The target is a DUF559 domain-containing protein from a Flavobacteriales bacterium.

Target sequence: MGNYFHGTEMVYDPGKRAFAKELRQRMTRAEVHMWKHALRAGMLKGYGFHRQYPVAGYVADFYCSELSLVIEVDGGIHGIPEQAQHDLVRTKKLEGLGLSVVRFTNERVLFELEQVREELLVLVDRIEKEAGDRSRAIWQDRR

Starting minibinder: MISREEMERFDEYVEEIYDETAGEALRYMRRKRRELGRSGALESPDAFLNFIDDLLYAVEDEIEFGEGISPEELERLKEIAEVLEDFLDSAQ

Computed backbone of the complex, before any changes:
């Protein structure tokens, strides 16, 4: 689904396509590495991700609507207090809209990708379990 | 506004492109099309157009990141991207 993350039926927006295409041309080396080796073509348990996707006024490095999941790869200013505060504010806003947010450093993505993949699998399993629990409860109520 | 008949006709074209290319991104999109079809999610024009936009995204991804693509396959993918783009532009 190429729908916006709010889970409502989306009006198709052709301007979003051109904007997103321009943003994808500006991916960092770490973002390219993550995309190519962990996320593209349903590589993470069959879930489709978008790169450089507008979400809630931010541009997410990677977004999966089915999982309500944002993955961010930090741009190298990691450890600066002002940047850490901005990341915290951004994360809280996204989480307030029902999204899960996970961040990895450029170094981890470039040099420890297998550990990154394992963490993503654990996170996706947790998201699936939480969604499955809600679905089973709905079915039980209907019976 | 795109009609049901136009969507069905274009969807027939889309089914053909899955057989013409062997890319991982396109196999993923074929699987997603089947899942969405079973749920009825693609019945609205906006949902169909969003799916075609995602398919264009996958074709462009295969052009950029696909492995082992022959020059002939690359040209075909570029042609497919143009057809998908033209359809999306005309459906407004």
């Amino acid at each position: 689904m190429g729908n916006y993350f709010h889970g409502t039926e989306m009006v198709y927006d052709p301007g979003k396509r051109a904007f997103a295409k321009e943003l994808r041309q500006r991916m960092t080396r770490a973002e390219v590495h993550m995309w190519k080796h962990a996320l593209r073509a349903g590589m993470l348990k069959g879930y489709g991700f978008h790169r450089q996707y507008p979400v809630a006024g931010y541009v997410a490095d990677f977004y999966c609507s089915e999982l309500s999941l944002v993955i961010e790869v930090d741009g190298g200013i990691h450890g600066i207090p002002e940047q850490a505060q901005h990341d915290l504010v951004r994360t809280k806003k996204l989480e307030g809209l029902g999204l899960s947010v996970v961040r990895f450093t450029n170094e981890r993505v470039l040099f420890e990708l297998e550990q990154v993949r394992e963490e993503l699998l654990v996170l996706v399993d947790r998201i699936e379990k939480e969604a499955g629990d809600r679905s089973r409860a709905i079915w039980q109520d209907r019976r | 506004m795109i009609s049901r008949e136009e969507m069905e006709r274009f969807d027939e074209y889309v089914e053909e492109i899955y057989d013409e290319t062997a890319g991982e991104a396109l196999r993923y999109m074929r699987r997603k099309r089947r899942e969405l079809g079973r749920s009825g999610a693609l019945e609205s024009p906006d949902a169909f157009l969003n799916f075609i936009d995602d398919l264009l995204y996958a074709v462009e991804d295969e052009i950029e990141f696909g492995e082992g693509i022959s020059p002939e396959e690359l040209e075909r993918l570029k042609e497919i991207a143009e057809v998908l783009e033209d359809f999306l532009d005309s459906a407004q």

Every structure here is a prediction, and every binding outcome is inferred from those structures rather than measured.

The first mutant, p.Asn50Trp + p.Leu88Asp, is predicted to weaken binding relative to the starting design, which stays the parent (the best design so far). In the parent, Asn50 hydrogen-bonds to the backbone of target Met10 and rests on target Tyr12, while Leu88 lies against target Tyr12 and Arg17. The mutant cannot be placed reliably, so the added bulk and the new charge are both suspects.

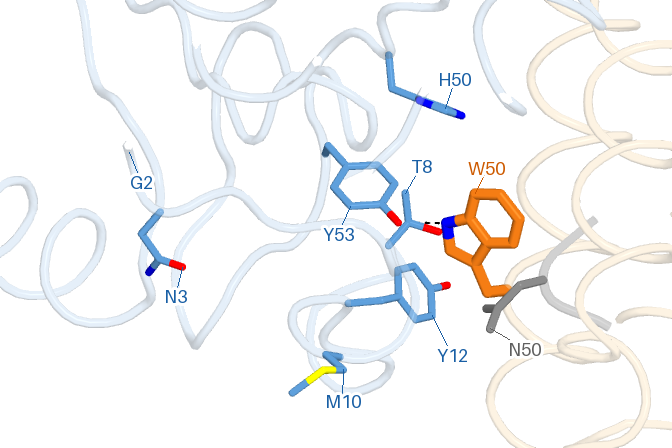
The p.Asn50Trp edit near target Asn3, Met10 and Tyr12, with the old side chain gray, the new one orange and target residues blue. These views use one predicted model apiece and draw its polar contacts as dashes; a bond that most other predictions lack is treated as absent in the text.

The mutant p.Ile2Leu + p.Tyr28Phe + p.Asp46Asn is predicted to strengthen binding and becomes the parent. Binder Phe28 gives up the hydroxyl's bond to the backbone of target Gly48, but still covers target Ala41, Gly42, Gly46 and Gly48 and adds Tyr47. Binder Asn46, whose amide can both donate and accept hydrogen bonds, now binds the target backbone at Met10 as well as Tyr12. Binder position 2 makes no lasting contact either way, and no edit can be credited alone.

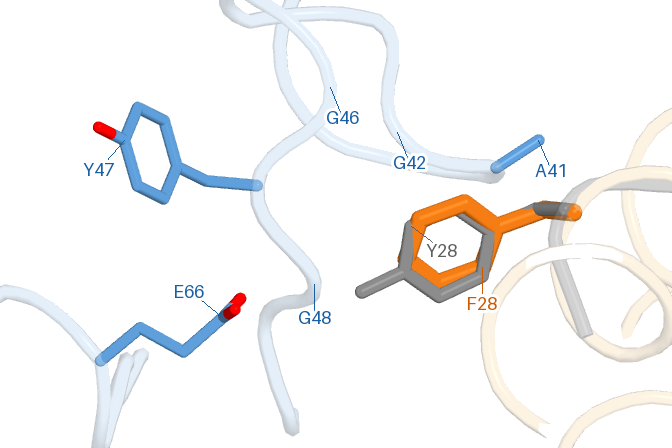
The p.Tyr28Phe edit beside target Ala41, Gly42, Gly46, Tyr47 and Gly48.

With p.Glu24Trp + p.Glu85Tyr, binding is predicted to weaken greatly. The parent's Glu24 only grazes target Arg40 and Ala41, while its Glu85 forms a salt bridge with target Arg17. Trading acids for large rings near these arginines may be the cost, but the mutant gives no dependable complex to check.

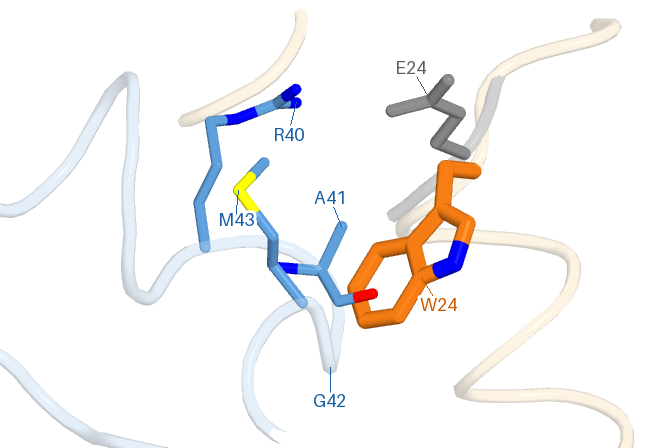
The p.Glu24Trp edit, overlaid on the parent's pose, near target Arg40 and Ala41.

Next, p.Glu60Asp + p.Glu62Ala is predicted to weaken binding sharply. In the parent, Glu60 pairs with target Lys21 and Arg24, and Glu62 with target Arg40. One edit shortens an acid and the other removes one, so lost salt bridges are plausible, though the mutant's placement is too uncertain to tell.

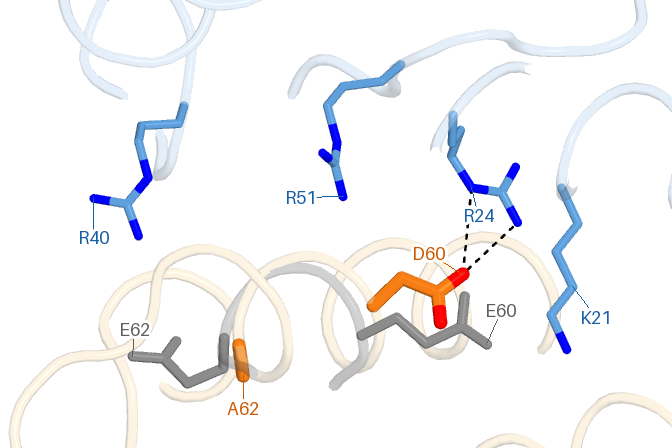
The p.Glu60Asp + p.Glu62Ala edits with target Lys21, Arg24, Arg40 and Arg51.

On its own, p.Leu88Phe is predicted to leave binding about the same, and the parent stands. The ring keeps the leucine's contact with target Arg17 but loses target Tyr12. The binder shifts, its Leu49 moving from target Tyr12 to Pro14 and its Asp53 gaining a hydrogen bond to target Tyr12. Gains and losses seem to cancel.

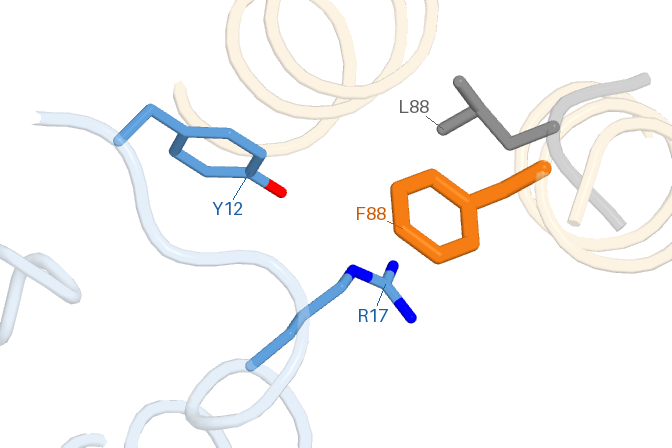
The p.Leu88Phe edit next to target Tyr12 and Arg17.

The single edit p.Asn50Phe is predicted to strengthen binding and is carried forward. The hydrogen bond to the backbone of target Met10 goes, but the ring spreads over target Asn3, Met10, Val11 and Tyr12. Binder Asp53 also trades a salt bridge with target Arg17 for a hydrogen bond to target Tyr12. Broader coverage of the target's N-terminal loop may explain the gain in this parent.

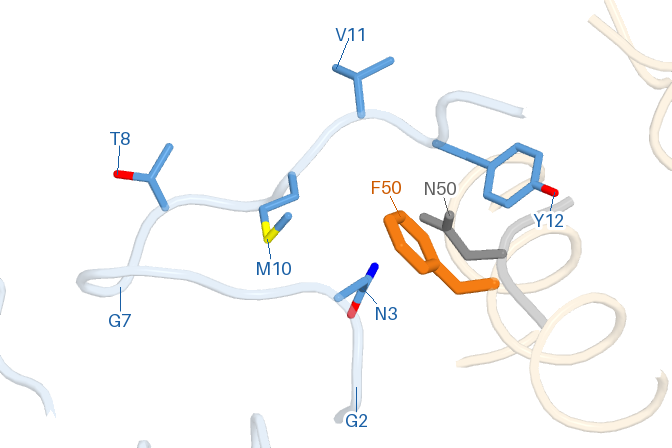
The p.Asn50Phe edit among target Asn3, Met10, Val11 and Tyr12.

For p.Asp53Met, the prediction is much weaker binding. Methionine reaches target Tyr12, Arg17, Tyr53 and Pro54 but loses the aspartate's hydrogen bond to Tyr12. Farther off, binder Glu24 loses its salt bridge to target Arg40, and binder Phe28 leaves target Ala41 and Gly42. The extra local contact apparently cannot repay these losses.

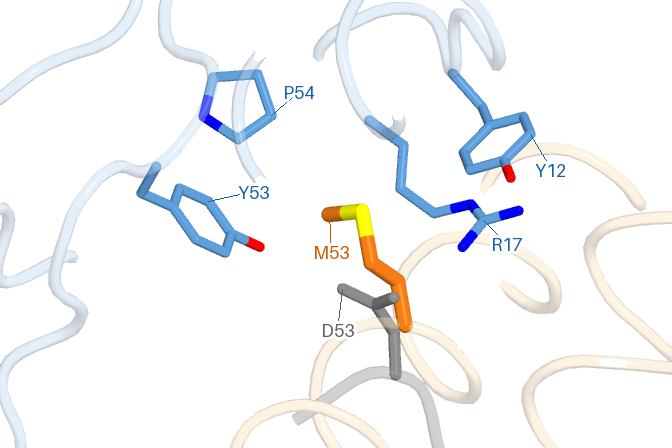
The p.Asp53Met edit with target Tyr12, Arg17, Tyr53 and Pro54.

The mutant p.Leu49Ala + p.Glu67Asp is predicted to weaken binding severely. Binder Ala49 no longer reaches target Tyr12, and binder Asp67 loses a marginal touch on target Lys36. The binder moves, and its Glu24 parts from target Arg40. Lost nonpolar cover on Tyr12 seems the likelier cause, although the edits are not separated.

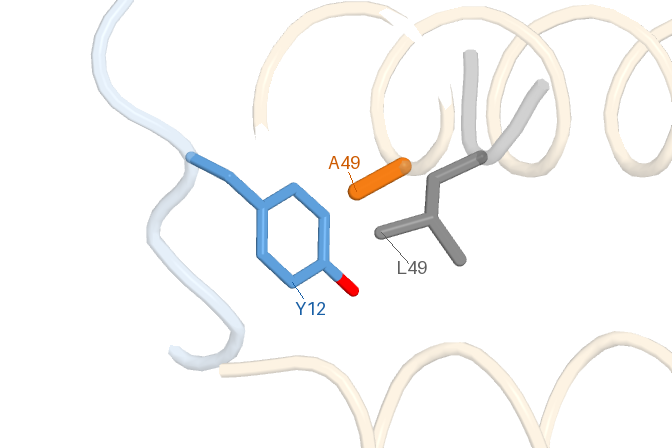
The p.Leu49Ala edit beside target Tyr12.

Together, p.Phe50Val + p.Gly66Asp are predicted to weaken binding. The smaller valine still meets target Asn3, Met10 and Tyr12 but not Val11, and binder Asp53 loses its hydrogen bond to target Tyr12. Binder Gly66 only brushes target Arg40, and the aspartate replacing it finds no steady partner. Reduced packing or a less flexible binder loop could be responsible.

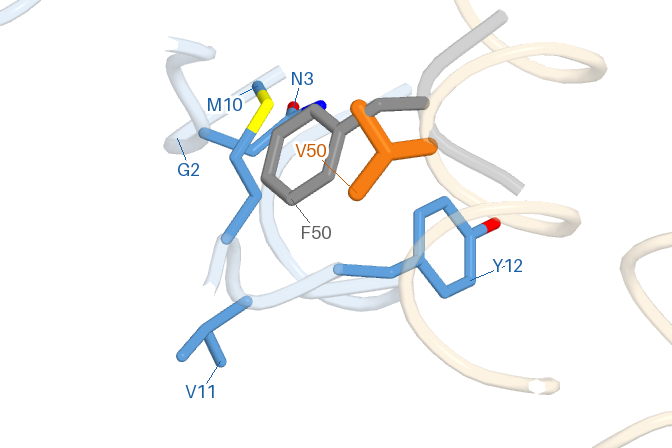
The p.Phe50Val edit near target Asn3, Met10, Val11 and Tyr12.

With p.Glu24Asp + p.Glu64Trp, predicted binding weakens. The parent's Glu24 and Glu64 form salt bridges with target Arg40 and Arg51, respectively. The shorter Asp24 hardly reaches its partner, and Trp64 leans on target Gln25 instead. Binder Asn46 also loses hydrogen bonds to target Glu9 and Met10, so the cost may be spread across the interface.

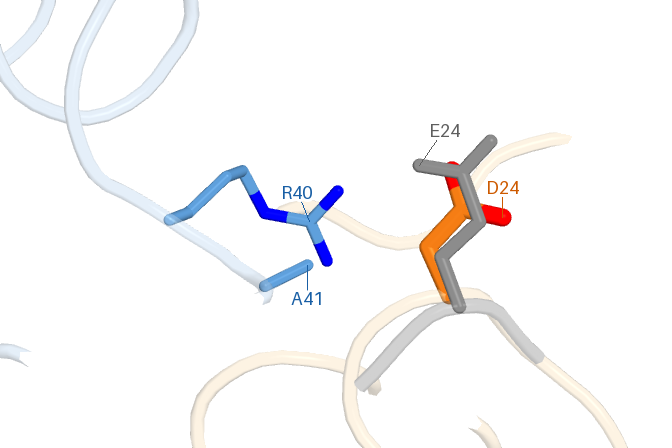
The p.Glu24Asp edit facing target Arg40 and Ala41.

The mutant p.Ala25Gly + p.Ala41Leu + p.Leu88Ser is predicted to weaken binding greatly. In the parent, Ala25 skims target Arg40 and Ala41, the binder's own Ala41 touches target Met1, and Leu88 meets target Tyr12 and Arg17. No trustworthy arrangement emerges for the mutant. Glycine may loosen the helix, leucine may crowd the loop, and serine offers little nonpolar surface.

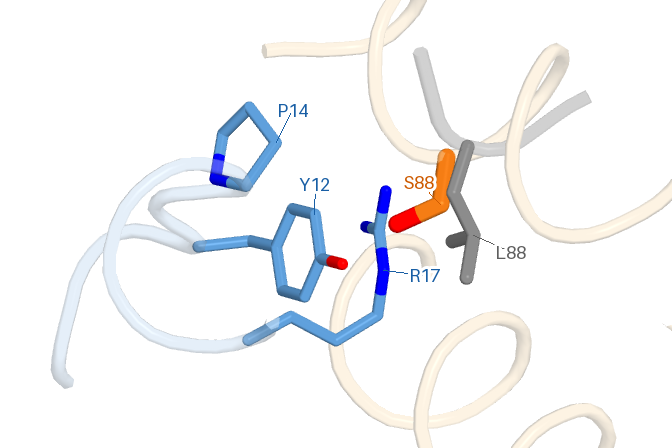
The p.Leu88Ser edit, overlaid on the parent's pose, with target Tyr12, Pro14 and Arg17.

The pair p.Tyr57Asp + p.Asp89Glu is predicted to strengthen binding, giving a new parent. Binder Tyr57 lies against target Arg24, Trp35 and His50 and hydrogen-bonds to target Arg51, whereas Asp57 forms salt bridges with target Arg17 and Arg24. Binder position 89 loses its bridge to Arg17, while binder Asp53 regains one. An acid seems to suit this basic patch, though its effect is not isolated.

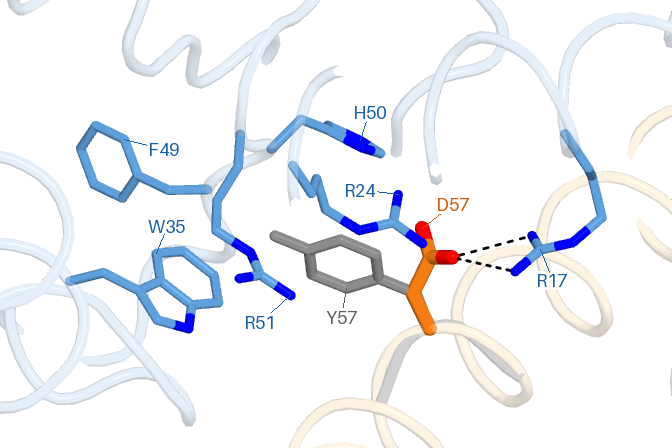
The p.Tyr57Asp edit among target Arg17, Arg24, Trp35, His50 and Arg51.

After p.Phe50His, predicted binding is essentially unchanged, and the parent keeps Phe50. Histidine gives up the phenyl ring's wider spread over the target loop, but stays on target Tyr12 and restores the hydrogen bond to the backbone of target Met10. That bond, with a new salt bridge from binder Glu85 to target Lys21, may offset the lost packing.

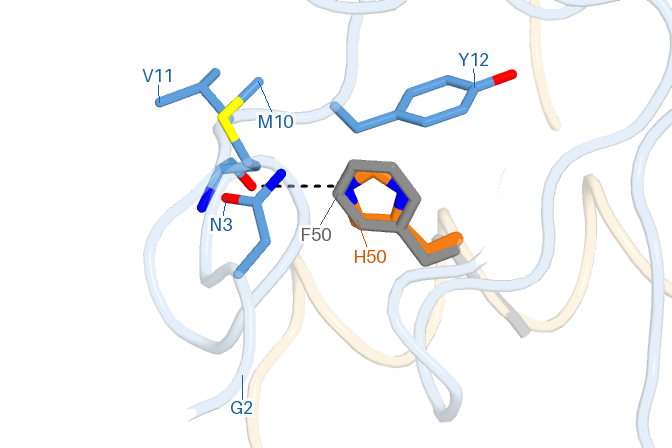
The p.Phe50His edit beside target Gly2, Asn3, Met10, Val11 and Tyr12.

The mutant p.Phe28Tyr + p.Asp54Glu is predicted to weaken binding by a wide margin. Binder Tyr28 recovers its bond to the backbone of target Gly48, and binder position 54 switches from touching target Met1 to hydrogen-bonding with target His50. Binder Asp53 loses its bond to target Tyr12, but the contacts do not explain so large a drop.

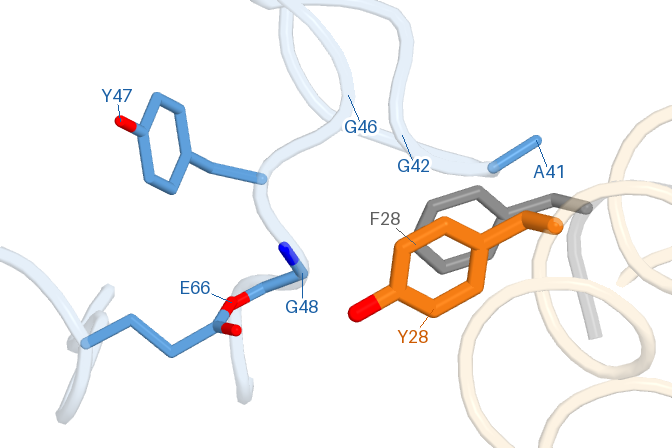
The p.Phe28Tyr edit with target Ala41, Gly42, Gly46, Tyr47 and Gly48.

Combining p.Phe10Leu + p.Ser44Thr + p.Phe50Asn is predicted to make little difference to binding, so the parent stays. Binder position 10 has no stable contact before or after, and Thr44 loses a faint touch on target Glu9. Binder Asn50 replaces the ring's broad coverage with contacts to target His6 and Tyr12 and a bond to the Met10 backbone. Phenylalanine's earlier advantage may therefore depend on the surrounding sequence.

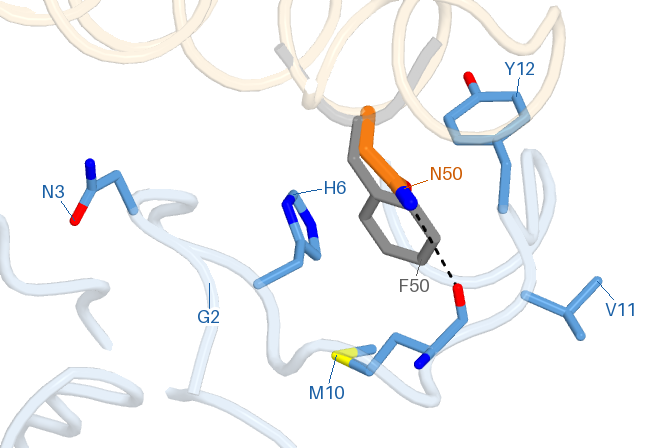
The p.Phe50Asn edit near target His6, Met10 and Tyr12.

With p.Glu24Pro + p.Leu26Ile, binding is predicted to strengthen, and both edits are kept. Proline gives up the salt bridge to target Arg40 and only grazes the surface, while binder position 26 has no regular partner in either form. Elsewhere, binder Ala25 settles on target Ala41, and binder Leu36 and Phe51 meet target Tyr4. Proline restricts the backbone, so a subtle adjustment of the second helix is possible, but neither edit is tested alone.

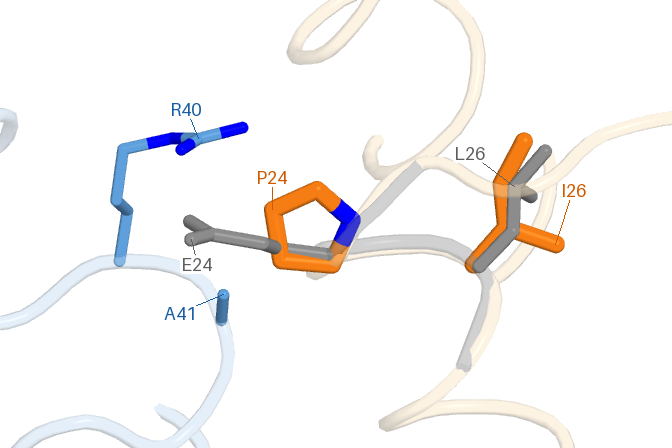
The p.Glu24Pro + p.Leu26Ile edits with target Arg40 and Ala41.

The mutant p.Ala47Glu + p.Glu62Gln is predicted to weaken binding sharply and is dropped. Binder Ala47 just reaches target Tyr4, whereas Glu47 hydrogen-bonds to target Asn3 but sits near the like charge of target Glu9. Neutral Gln62 loses the salt bridge to target Arg40, and binder Leu36 comes off target Tyr4. Repulsion and lost charge pairing may both contribute.

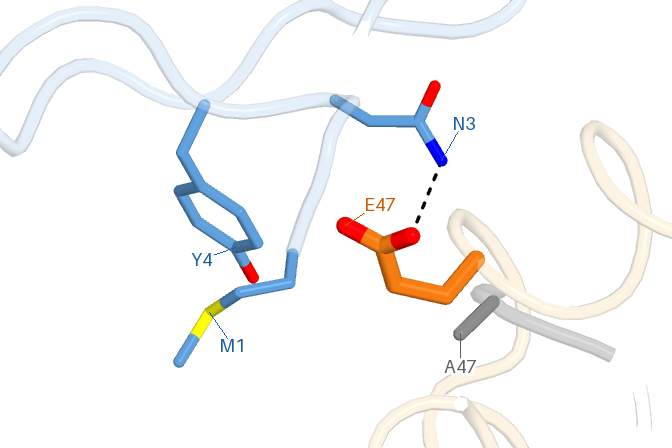
The p.Ala47Glu edit beside target Met1, Asn3 and Tyr4.

The best design overall carries p.Ile2Leu + p.Glu24Pro + p.Leu26Ile + p.Tyr28Phe + p.Asp46Asn + p.Asn50Phe + p.Tyr57Asp + p.Asp89Glu. Its interface is modelled with confidence, and it is predicted to bind far more strongly than the starting design.

Final sequence: MLSREEMERFDEYVEEIYDETAGPAIRFMRRKRRELGRSGALESPNAFLFFIDDLLDAVEDEIEFGEGISPEELERLKEIAEVLEDFLESAQ

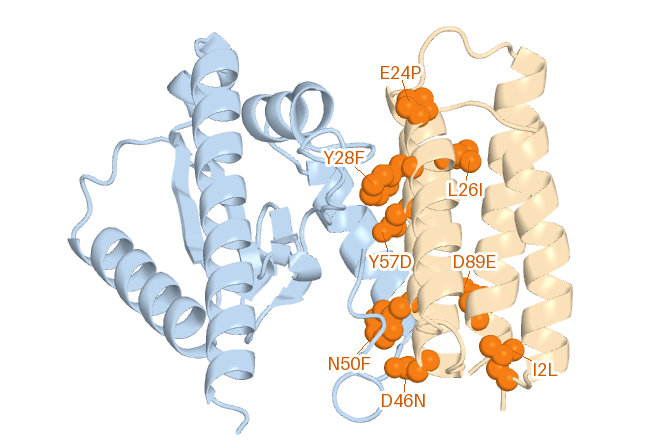
The whole final complex, with the target pale blue, the binder pale orange and side chains that differ from the start as orange spheres.

Against this target, the predictions favor an acidic face on the binder's third helix. Binder Asp53, Asp57 and Glu60 engage the patch formed by target Arg17, Lys21 and Arg24. Binder Asp61 and Glu62 pair with target Arg40, and binder Glu64 with target Arg51.

Around these charges, the favored side chains are mostly nonpolar. Binder Phe28 covers the target's glycine-rich loop, binder Phe65 lies by target Val32 and Trp35, binder Leu49 and Leu88 meet target Tyr12, and binder Leu36 and Phe51 meet target Tyr4. An amide at binder position 46 bonds to the target backbone. Position 50 takes phenylalanine or, in later parents, a histidine or asparagine that bonds to the backbone of target Met10.

The predictions disfavor methionine at binder position 53. On the less certain evidence of combined edits, they also disfavor small or polar replacements for the leucines at 49 and 88, trimming or neutralizing the acids at 60 and 62, an acid at 47 near target Glu9, and tyrosine at 28 paired with glutamate at 54.